# Side-chain preferences of a minibinder against a DjlA N-terminal domain protein

## The starting design

The starting design is a 94-residue minibinder that lays its first helix across the target, a co-chaperone DjlA N-terminal domain-containing protein from Myxococcota. The target sequence used here may be a single domain of that protein. All structures and outcomes below are computed predictions, and none has been tested by experiment.

Target sequence: MSLANLVPAGVKPSTEQSDVLLELAYLATAVDGRLDDEELAAFKLLVGRLHGKAPSDSAVDALLDRFAGNVEHAEISERVQKLAPALPEGLRPLAFKLAVGLGVADLDASEEESDLQVVLAEALGLDEDRVDELTAEVFASLDAGEES

Starting binder sequence: NKEKEKLIRLAKIIQAGFNQKAYLAGNRIKFKYRKKYEKELKEGKDEKRKAEIEEYLAEIAKPINAVVEAIQKDFEKELDPVLQEQLKIVDAAN

A model of the two together, with the target as the first chain:
């Protein structure tokens, strides 16, 4: 399944909202400010889906440079706690699903990528049952997309 | 063989989902400990005290991480024979 399929066809966030979604997924997934090759490929597809057109490599690089710069002088958890409430409630489940989906793009869960998911869920106002449901939806989408 | 490739991918998805749940459960426990010191870590002015709290949280995290890794490995040991049996069934049907 392409991770871009986690974005429902009828969901059209503003450019600002899309960039918040992308930054939250980046913050929950990046290790030392870096995405691995599979995460980067998934991130590029998400940018294209959310922005409505396939991005150039330089546009993706510029976006990631901006996200990395936003946390150079602040803790990642503080940035997450500032950004998450800016999303309308209707986009908050999507924000969590994109963060999980980006982190498991290579089918390898990791402790480092999971550390901030607890912080993210709290900042998005998602309780533990909702988090479990959304996580299960992400992994179910991985299997369903393979069959499609 | 497409049937075998589907089974192998399904097993990888099941393992990744289990691993994710295990990490999340461990991180919820670690987060509860960190939450007890959140005010001191955010608002405190004593950097030595903050460093002591971080060292304590790191020491608590070690046994939690060990349990998480152990149950992930135990799950893999249970899942792998099931996968291998299903691959044999596919081979016999072909």
């Amino acid at each position: 399944m392409s991770l871009a399929n986690l974005v429902p066809a009828g969901v059209k966030p503003s450019t600002e909202q899309s960039d918040v979604l992308l930054e939250l997924a980046y913050l929950a997934t990046a290790v030392d400010g870096r995405l691995d090759d599979e995460e980067l490929a998934a991130f590029k597809l998400l940018v294209g889906r959310l922005h409505g057109k396939a991005p150039s490599d330089s546009a993706v690089d510029a976006l990631l440079d901006r996200f990395a710069g936003n946390v150079e002088h602040a803790e990642i958890s503080e940035r997450v706690q500032k950004l998450a409430p800016a999303l309308p409630e209707g986009l908050r489940p999507l924000a969590f699903k994109l963060a999980v989906g980006l982190g498991v793009a290579d089918l390898d869960a990791s402790e480092e990528e999971s550390d901030l998911q607890v912080v993210l869920a709290e900042a998005l106002g998602l309780d533990e049952d909702r988090v479990d449901e959304l996580t299960a939806e992400v992994f179910a989408s991985l299997d369903a997309g393979e069959e499609s | 063989n497409k049937e075998k490739e589907k089974l192998i991918r399904l097993a990888k998805i099941i393992q990744a989902g289990f691993n994710q749940k295990a990490y999340l459960a461990g991180n919820r426990i670690k987060f509860k400990y960190r939450k007890k010191y959140e005010k001191e870590l955010k608002e405190g002015k004593d950097e030595k005290r903050k460093a002591e709290i971080e060292e304590y949280l790191a020491e608590i995290a070690k046994p939690i991480n060990a349990v998480v890794e152990a149950i992930q490995k135990d799950f893999e040991k249970e899942l792998d024979p099931v996968l291998q049996e299903q691959l044999k069934i596919v081979d016999a049907a072909n």

Near the start of helix 1, binder R9 forms a salt bridge with target E146, and binder I13 and A16 rest on target L107. In the middle, binder Q20 hydrogen-bonds to target S114 and Q117, while binder Y23 covers target A109, S110 and E111. Farther along, binder N27, R28, K30, F31 and K35 meet a largely acidic surface. Helix 2 adds a hydrogen bond from binder N65 to target E111.

Each round makes substitutions in the template, the best binder so far. A variant replaces the template only if it comes out ahead.

## The acidic patch at E128 and D132

Round 1 makes R28K. Binder R28 lies against target E128, hydrogen-bonds to its backbone and forms a salt bridge with target D132. The variant comes out behind in the prediction. Lysine pairs with the E128 side chain but loses both the backbone hydrogen bond and the bridge to D132. Since the charge is unchanged, the shape or hydrogen bonding of the side chain probably matters here.

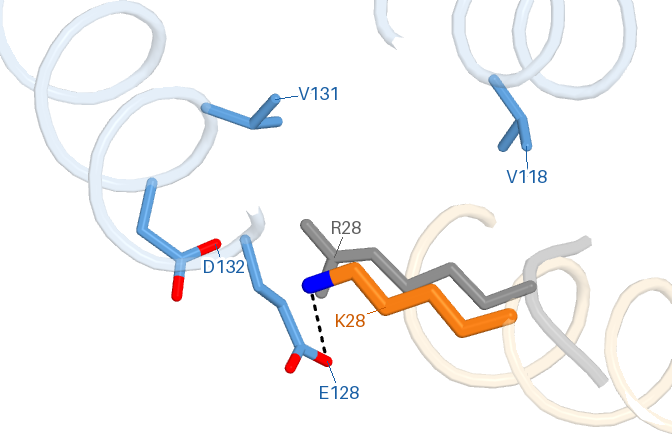
R28K near target E128 and D132, with the old side chain in gray, the new one in orange and target residues in blue. The close-ups each come from a single predicted structure, whose polar contacts are dashed; some don't hold up in repeat predictions, and the text doesn't count them.

Round 2 combines R28N, at the same arginine, with K30R, whose lysine forms a salt bridge with target E111. The prediction puts this pair behind the template. Binder N28 only rests against target E128, while R30 pairs with both target E111 and D115. The short reach of asparagine may outweigh the added salt bridge, but the two effects cannot be separated.

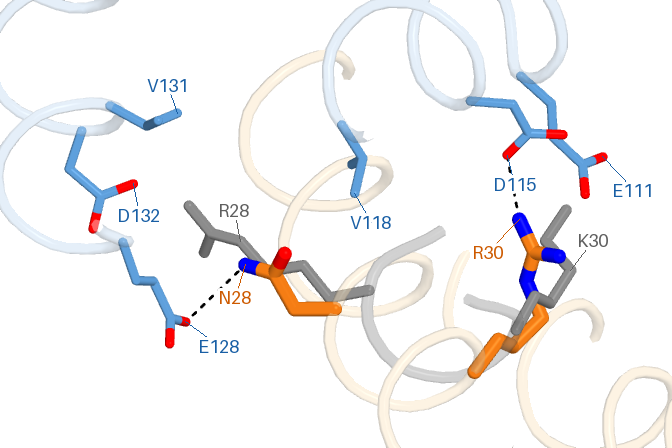
R28N and K30R with target E111, D115, E128 and D132.

## The middle and ends of helix 1

Round 3 introduces I13R and Q20I. Binder I13 sits against target L107, L142 and D143, and Q20 touches target F139 while hydrogen-bonding to S114 and Q117. This variant comes out far behind. The prediction no longer places the binder with confidence, so no new contacts can be read. A large charged group beside the leucines, the loss of the glutamine's hydrogen bonds, or both could be responsible.

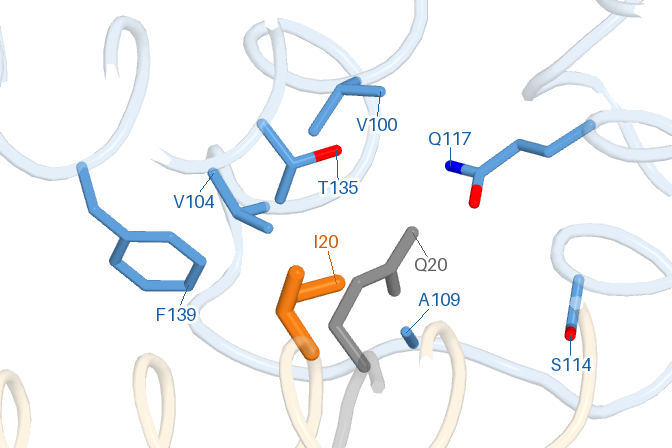
Q20I among target V104, S114, Q117 and F139.

Round 4 tests K42N at a binder lysine that has no lasting contact with the target. The result is level with the template. Asparagine also stays clear of the target, which probably explains the lack of effect.

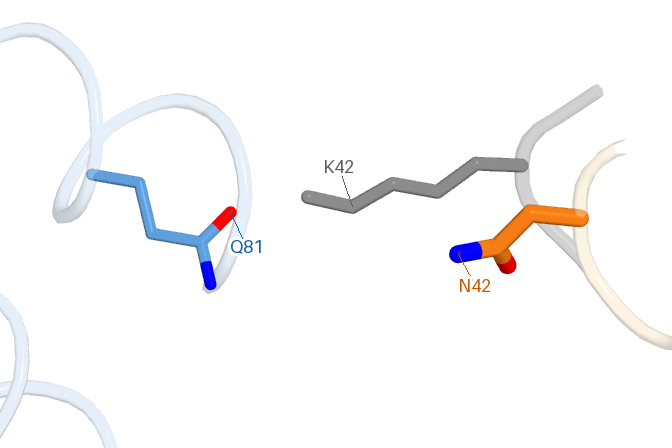
K42N and target Q81.

In round 5, R9H replaces the arginine that lies along target E146 and pairs with its charge. The variant comes out neither ahead nor behind. Histidine loses the salt bridge and only grazes target L107, suggesting that this ion pair at the edge of the site contributes little.

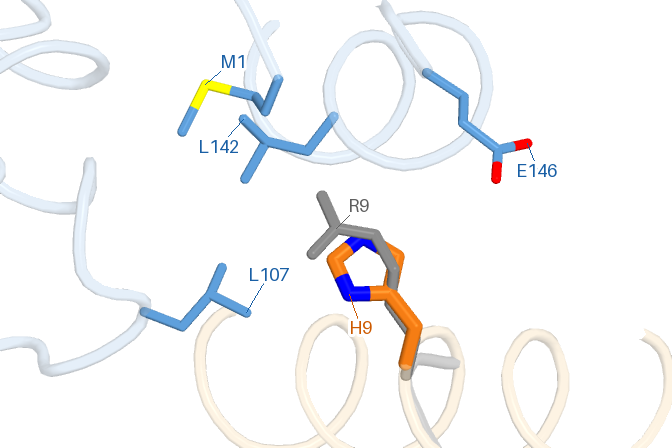
R9H with target L107, L142 and E146.

## The surfaces around D115 and F139

Round 6 makes F31R, where the phenylalanine rests on target V118, V119 and E122. The variant comes out far ahead in the prediction and becomes the template. Arginine keeps contact with both valines and forms a salt bridge with target D115. Target S114 loses its hydrogen bond to binder Q20, but gains a backbone hydrogen bond with binder L24 and a hydrogen bond from N27. Arginine probably suits this mixed surface because its aliphatic stem can cover the valines while its charged tip meets the acid.

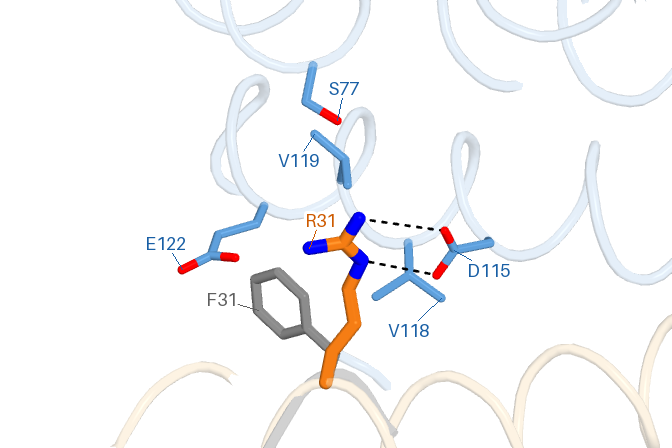
F31R with target D115, V118, V119 and E122.

Round 7 tests G17Y at a glycine that only brushes target F139. This design comes out ahead, and Y17 joins R31 in the template. The tyrosine lies against target T135, A136 and F139, although binder R28 loses contact with target V118. The ring likely fills space that glycine leaves empty, and replacing glycine may also steady the helix.

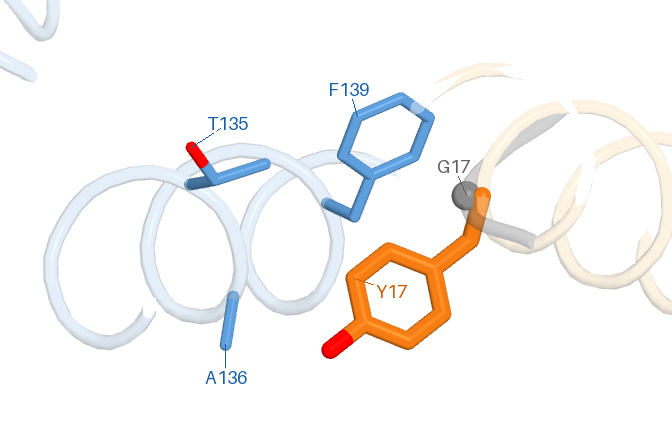
G17Y beside target T135, A136 and F139.

Round 8 changes that same ring, which covers target T135, A136 and F139, with Y17H. The prediction is essentially unchanged, so tyrosine stays. Histidine holds A136 and F139 but not T135, and binder A16 now reaches F139. A smaller ring appears to be enough for this patch.

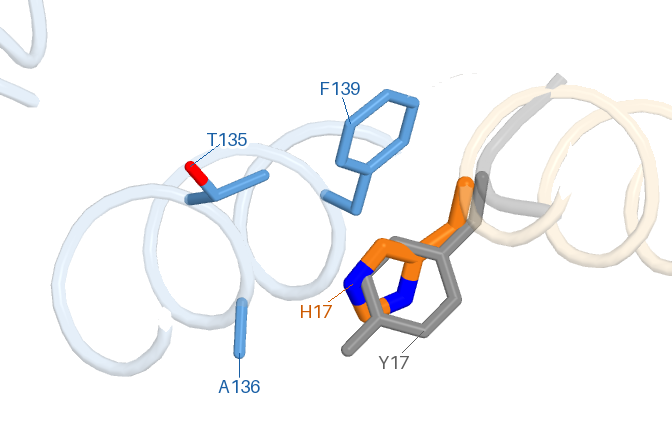
Y17H beside target T135, A136 and F139.

## The charged rim and the loop around L107 to S110

In round 9, K35N removes the lysine that pairs with target E122. The variant comes out even with the template and is not kept. Asparagine makes no persistent contact, and binder R31 slips off target V119. Like the bridge at position 9, this one seems dispensable, perhaps because water competes well for peripheral charges.

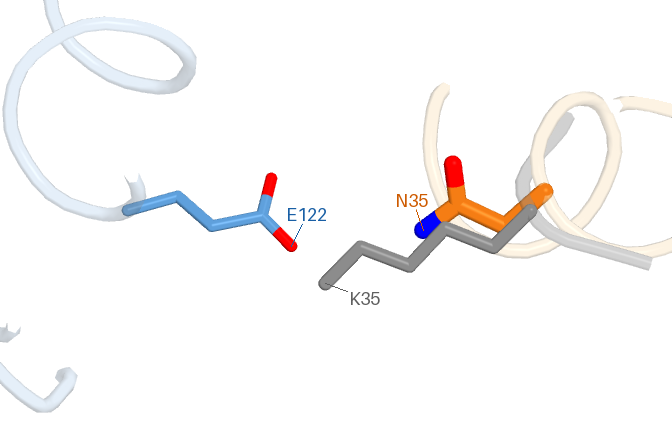
K35N and target E122.

Round 10 pairs K21R with K42F. The two lysines make only glancing contact, K21 with target D132 and K42 with target Q81. Again the prediction shows no real difference. Binder R21 settles against D132 in a salt bridge, F42 does not engage the target, and R31 gains a bridge to target E122. The contacts do not explain why these added ion pairs bring no advantage.

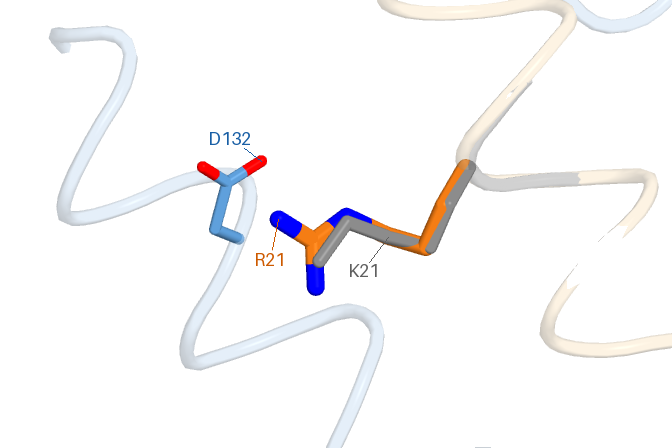
K21R and target D132.

Round 11 makes Y23F, removing the hydroxyl from the ring that covers target A109, S110 and E111. The two designs come out level, and Y23 remains. Phenylalanine keeps these contacts and also touches target S114, which suggests that the ring matters more than the hydroxyl.

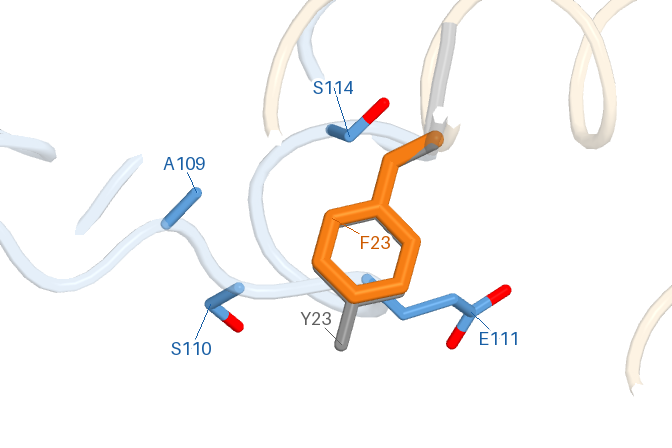
Y23F with target A109, S110, E111 and S114.

Round 12 combines K12I and R28K. Binder K12 skims target L107, while R28 rests on target E128 and pairs with D132. The variant falls behind in the prediction. I12 now lies against L107, but binder I13 and A16 lose their hold on it, and K28 trades the D132 bridge for one with E128. Binder L24 gains contact with target S114, and K42 pairs with target E78. R28K is a plausible cause, given round 1, though the rearrangement at L107 may contribute.

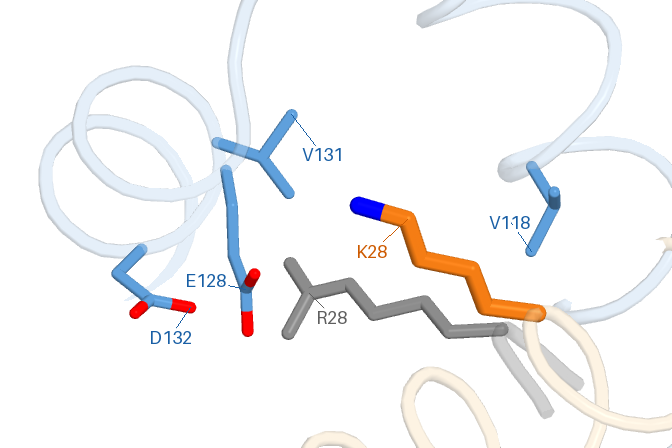
R28K with target V118, E128, V131 and D132.

Round 13 tests I13Q at the isoleucine seated on target L107, L142 and D143. It comes out behind the template. Glutamine retains only L107, although binder R31 adds a salt bridge to target E122. A polar amide is probably a poor replacement for a branched hydrocarbon between these leucines.

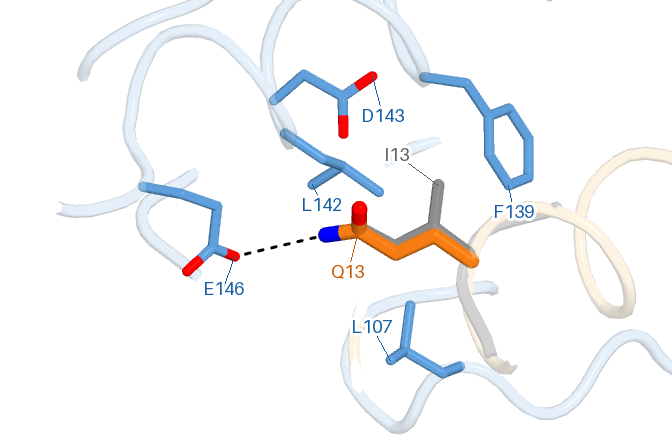
I13Q with target L107, F139, L142 and D143.

Round 14 makes K6R and Y23D. Binder K6 has faint contact with target E146 and E147, and Y23 spans target A109 to E111. The prediction places the variant behind. R6 has no stable partner, D23 only grazes target S114, and binder L24 and N27 lose their hydrogen bonds to that serine. Exchanging a ring for a short acid near target E111 is the likelier cause, although neither substitution is tested alone.

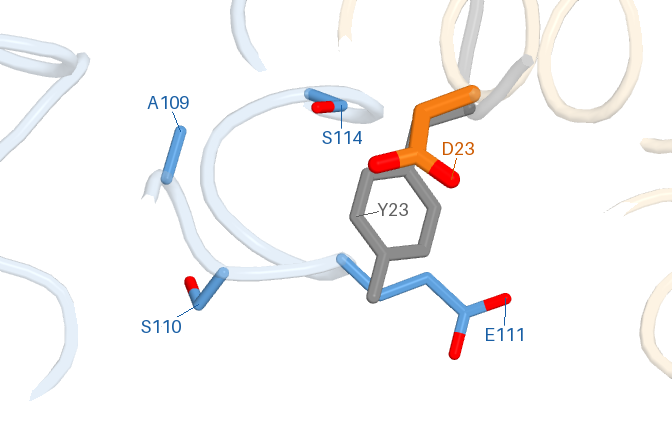
Y23D with target A109, S110, E111 and S114.

## The helical face from E128 to D143

Round 15 introduces Q20T and K21L. Binder Q20 hydrogen-bonds to target Q117 and touches F139, while K21 just reaches target D132. The pair comes out ahead, and both substitutions enter the template. T20 keeps F139 without the hydrogen bond, and L21 lightly touches target D132 and T135. Elsewhere, binder A16 gains contact with F139, Y23 gains a backbone hydrogen bond with target S114, and R28 returns to target V118. The shorter side chains may let the helix seat more closely, but neither can take the credit alone.

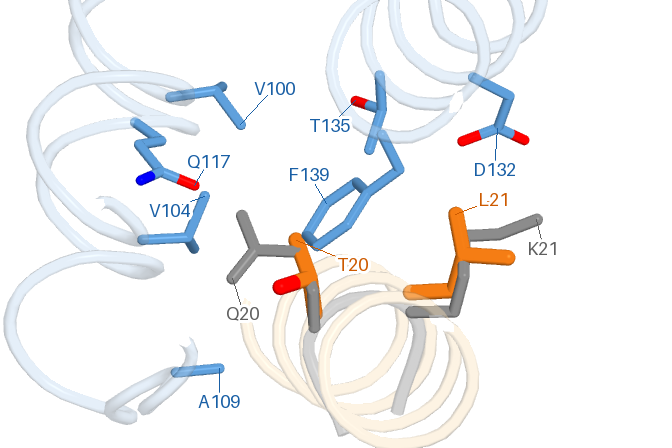
Q20T and K21L with target Q117, D132, T135 and F139.

Round 16 tests R28Q, where the arginine now rests on target V118 and E128 and pairs with D132. The variant comes out about even, so R28 stays. Glutamine keeps V118 and E128 without the salt bridge. Binder L21 and L24 settle onto target T135, and R31 switches its bridge from target D115 to E122. The D132 bridge thus appears unnecessary in this template, possibly because the retained and added packing compensates.

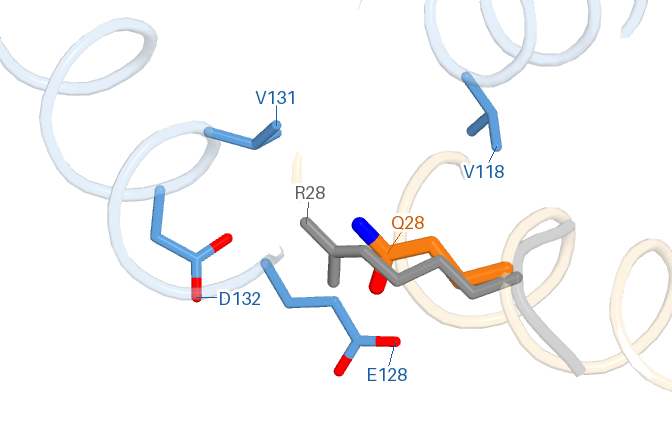
R28Q with target V118, E128, V131 and D132.

Round 17 makes I13D at the isoleucine that now contacts target L107, F139, L142 and D143. The design comes out behind in the prediction. Aspartate loses this packing and puts its negative charge close to target D143. As with glutamine, the loss of nonpolar contact is a likely cause, here with charge repulsion added.

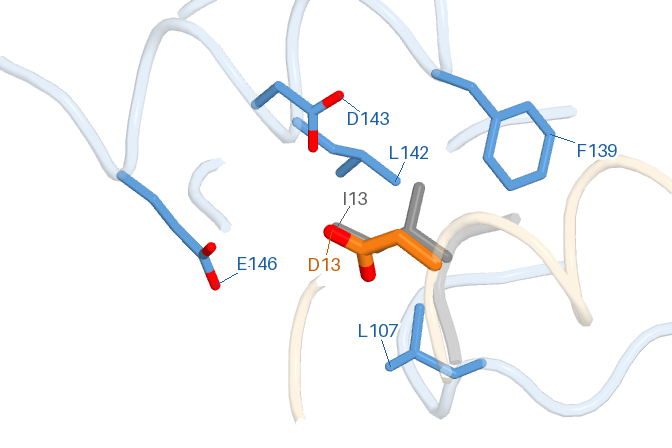
I13D with target L107, F139, L142 and D143.

## The final design

The best design is the template from round 15, which carries G17Y, Q20T, K21L and F31R. It comes out far ahead of the starting design, and its interface is predicted with confidence.

Final binder sequence: NKEKEKLIRLAKIIQAYFNTLAYLAGNRIKRKYRKKYEKELKEGKDEKRKAEIEEYLAEIAKPINAVVEAIQKDFEKELDPVLQEQLKIVDAAN

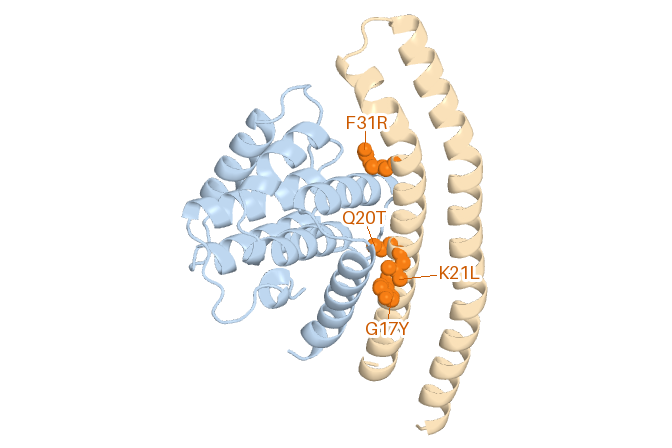
The final complex, with the target in pale blue, the binder in pale orange and the side chains that differ from the start as orange spheres.

## What the target wants from a binder

The predictions favor a helix that presents nonpolar side chains to target L107, F139 and L142, then polar and basic ones to the acidic surface around target E111 and D115. The clearest preference is for arginine over phenylalanine at binder position 31, where it covers target V118 and V119 and pairs with D115. Position 13 favors a hydrophobic residue such as isoleucine. Position 17 favors a ring, either tyrosine or histidine, and position 23 accepts tyrosine or phenylalanine. Threonine at 20 and leucine at 21 are favored as a pair, in a design where binder residues 23, 24 and 27 hydrogen-bond with target S114.

At binder position 28, arginine serves well, and glutamine matches it in the final template. The peripheral salt bridges from positions 9 and 35 can each be lost with little predicted effect, and extra ion pairs do not necessarily help. The predictions argue against glycine at 17, polar or charged residues at 13 and lysine at 28. They also cast doubt on aspartate at 23 and asparagine at 28, though each appears only alongside another substitution.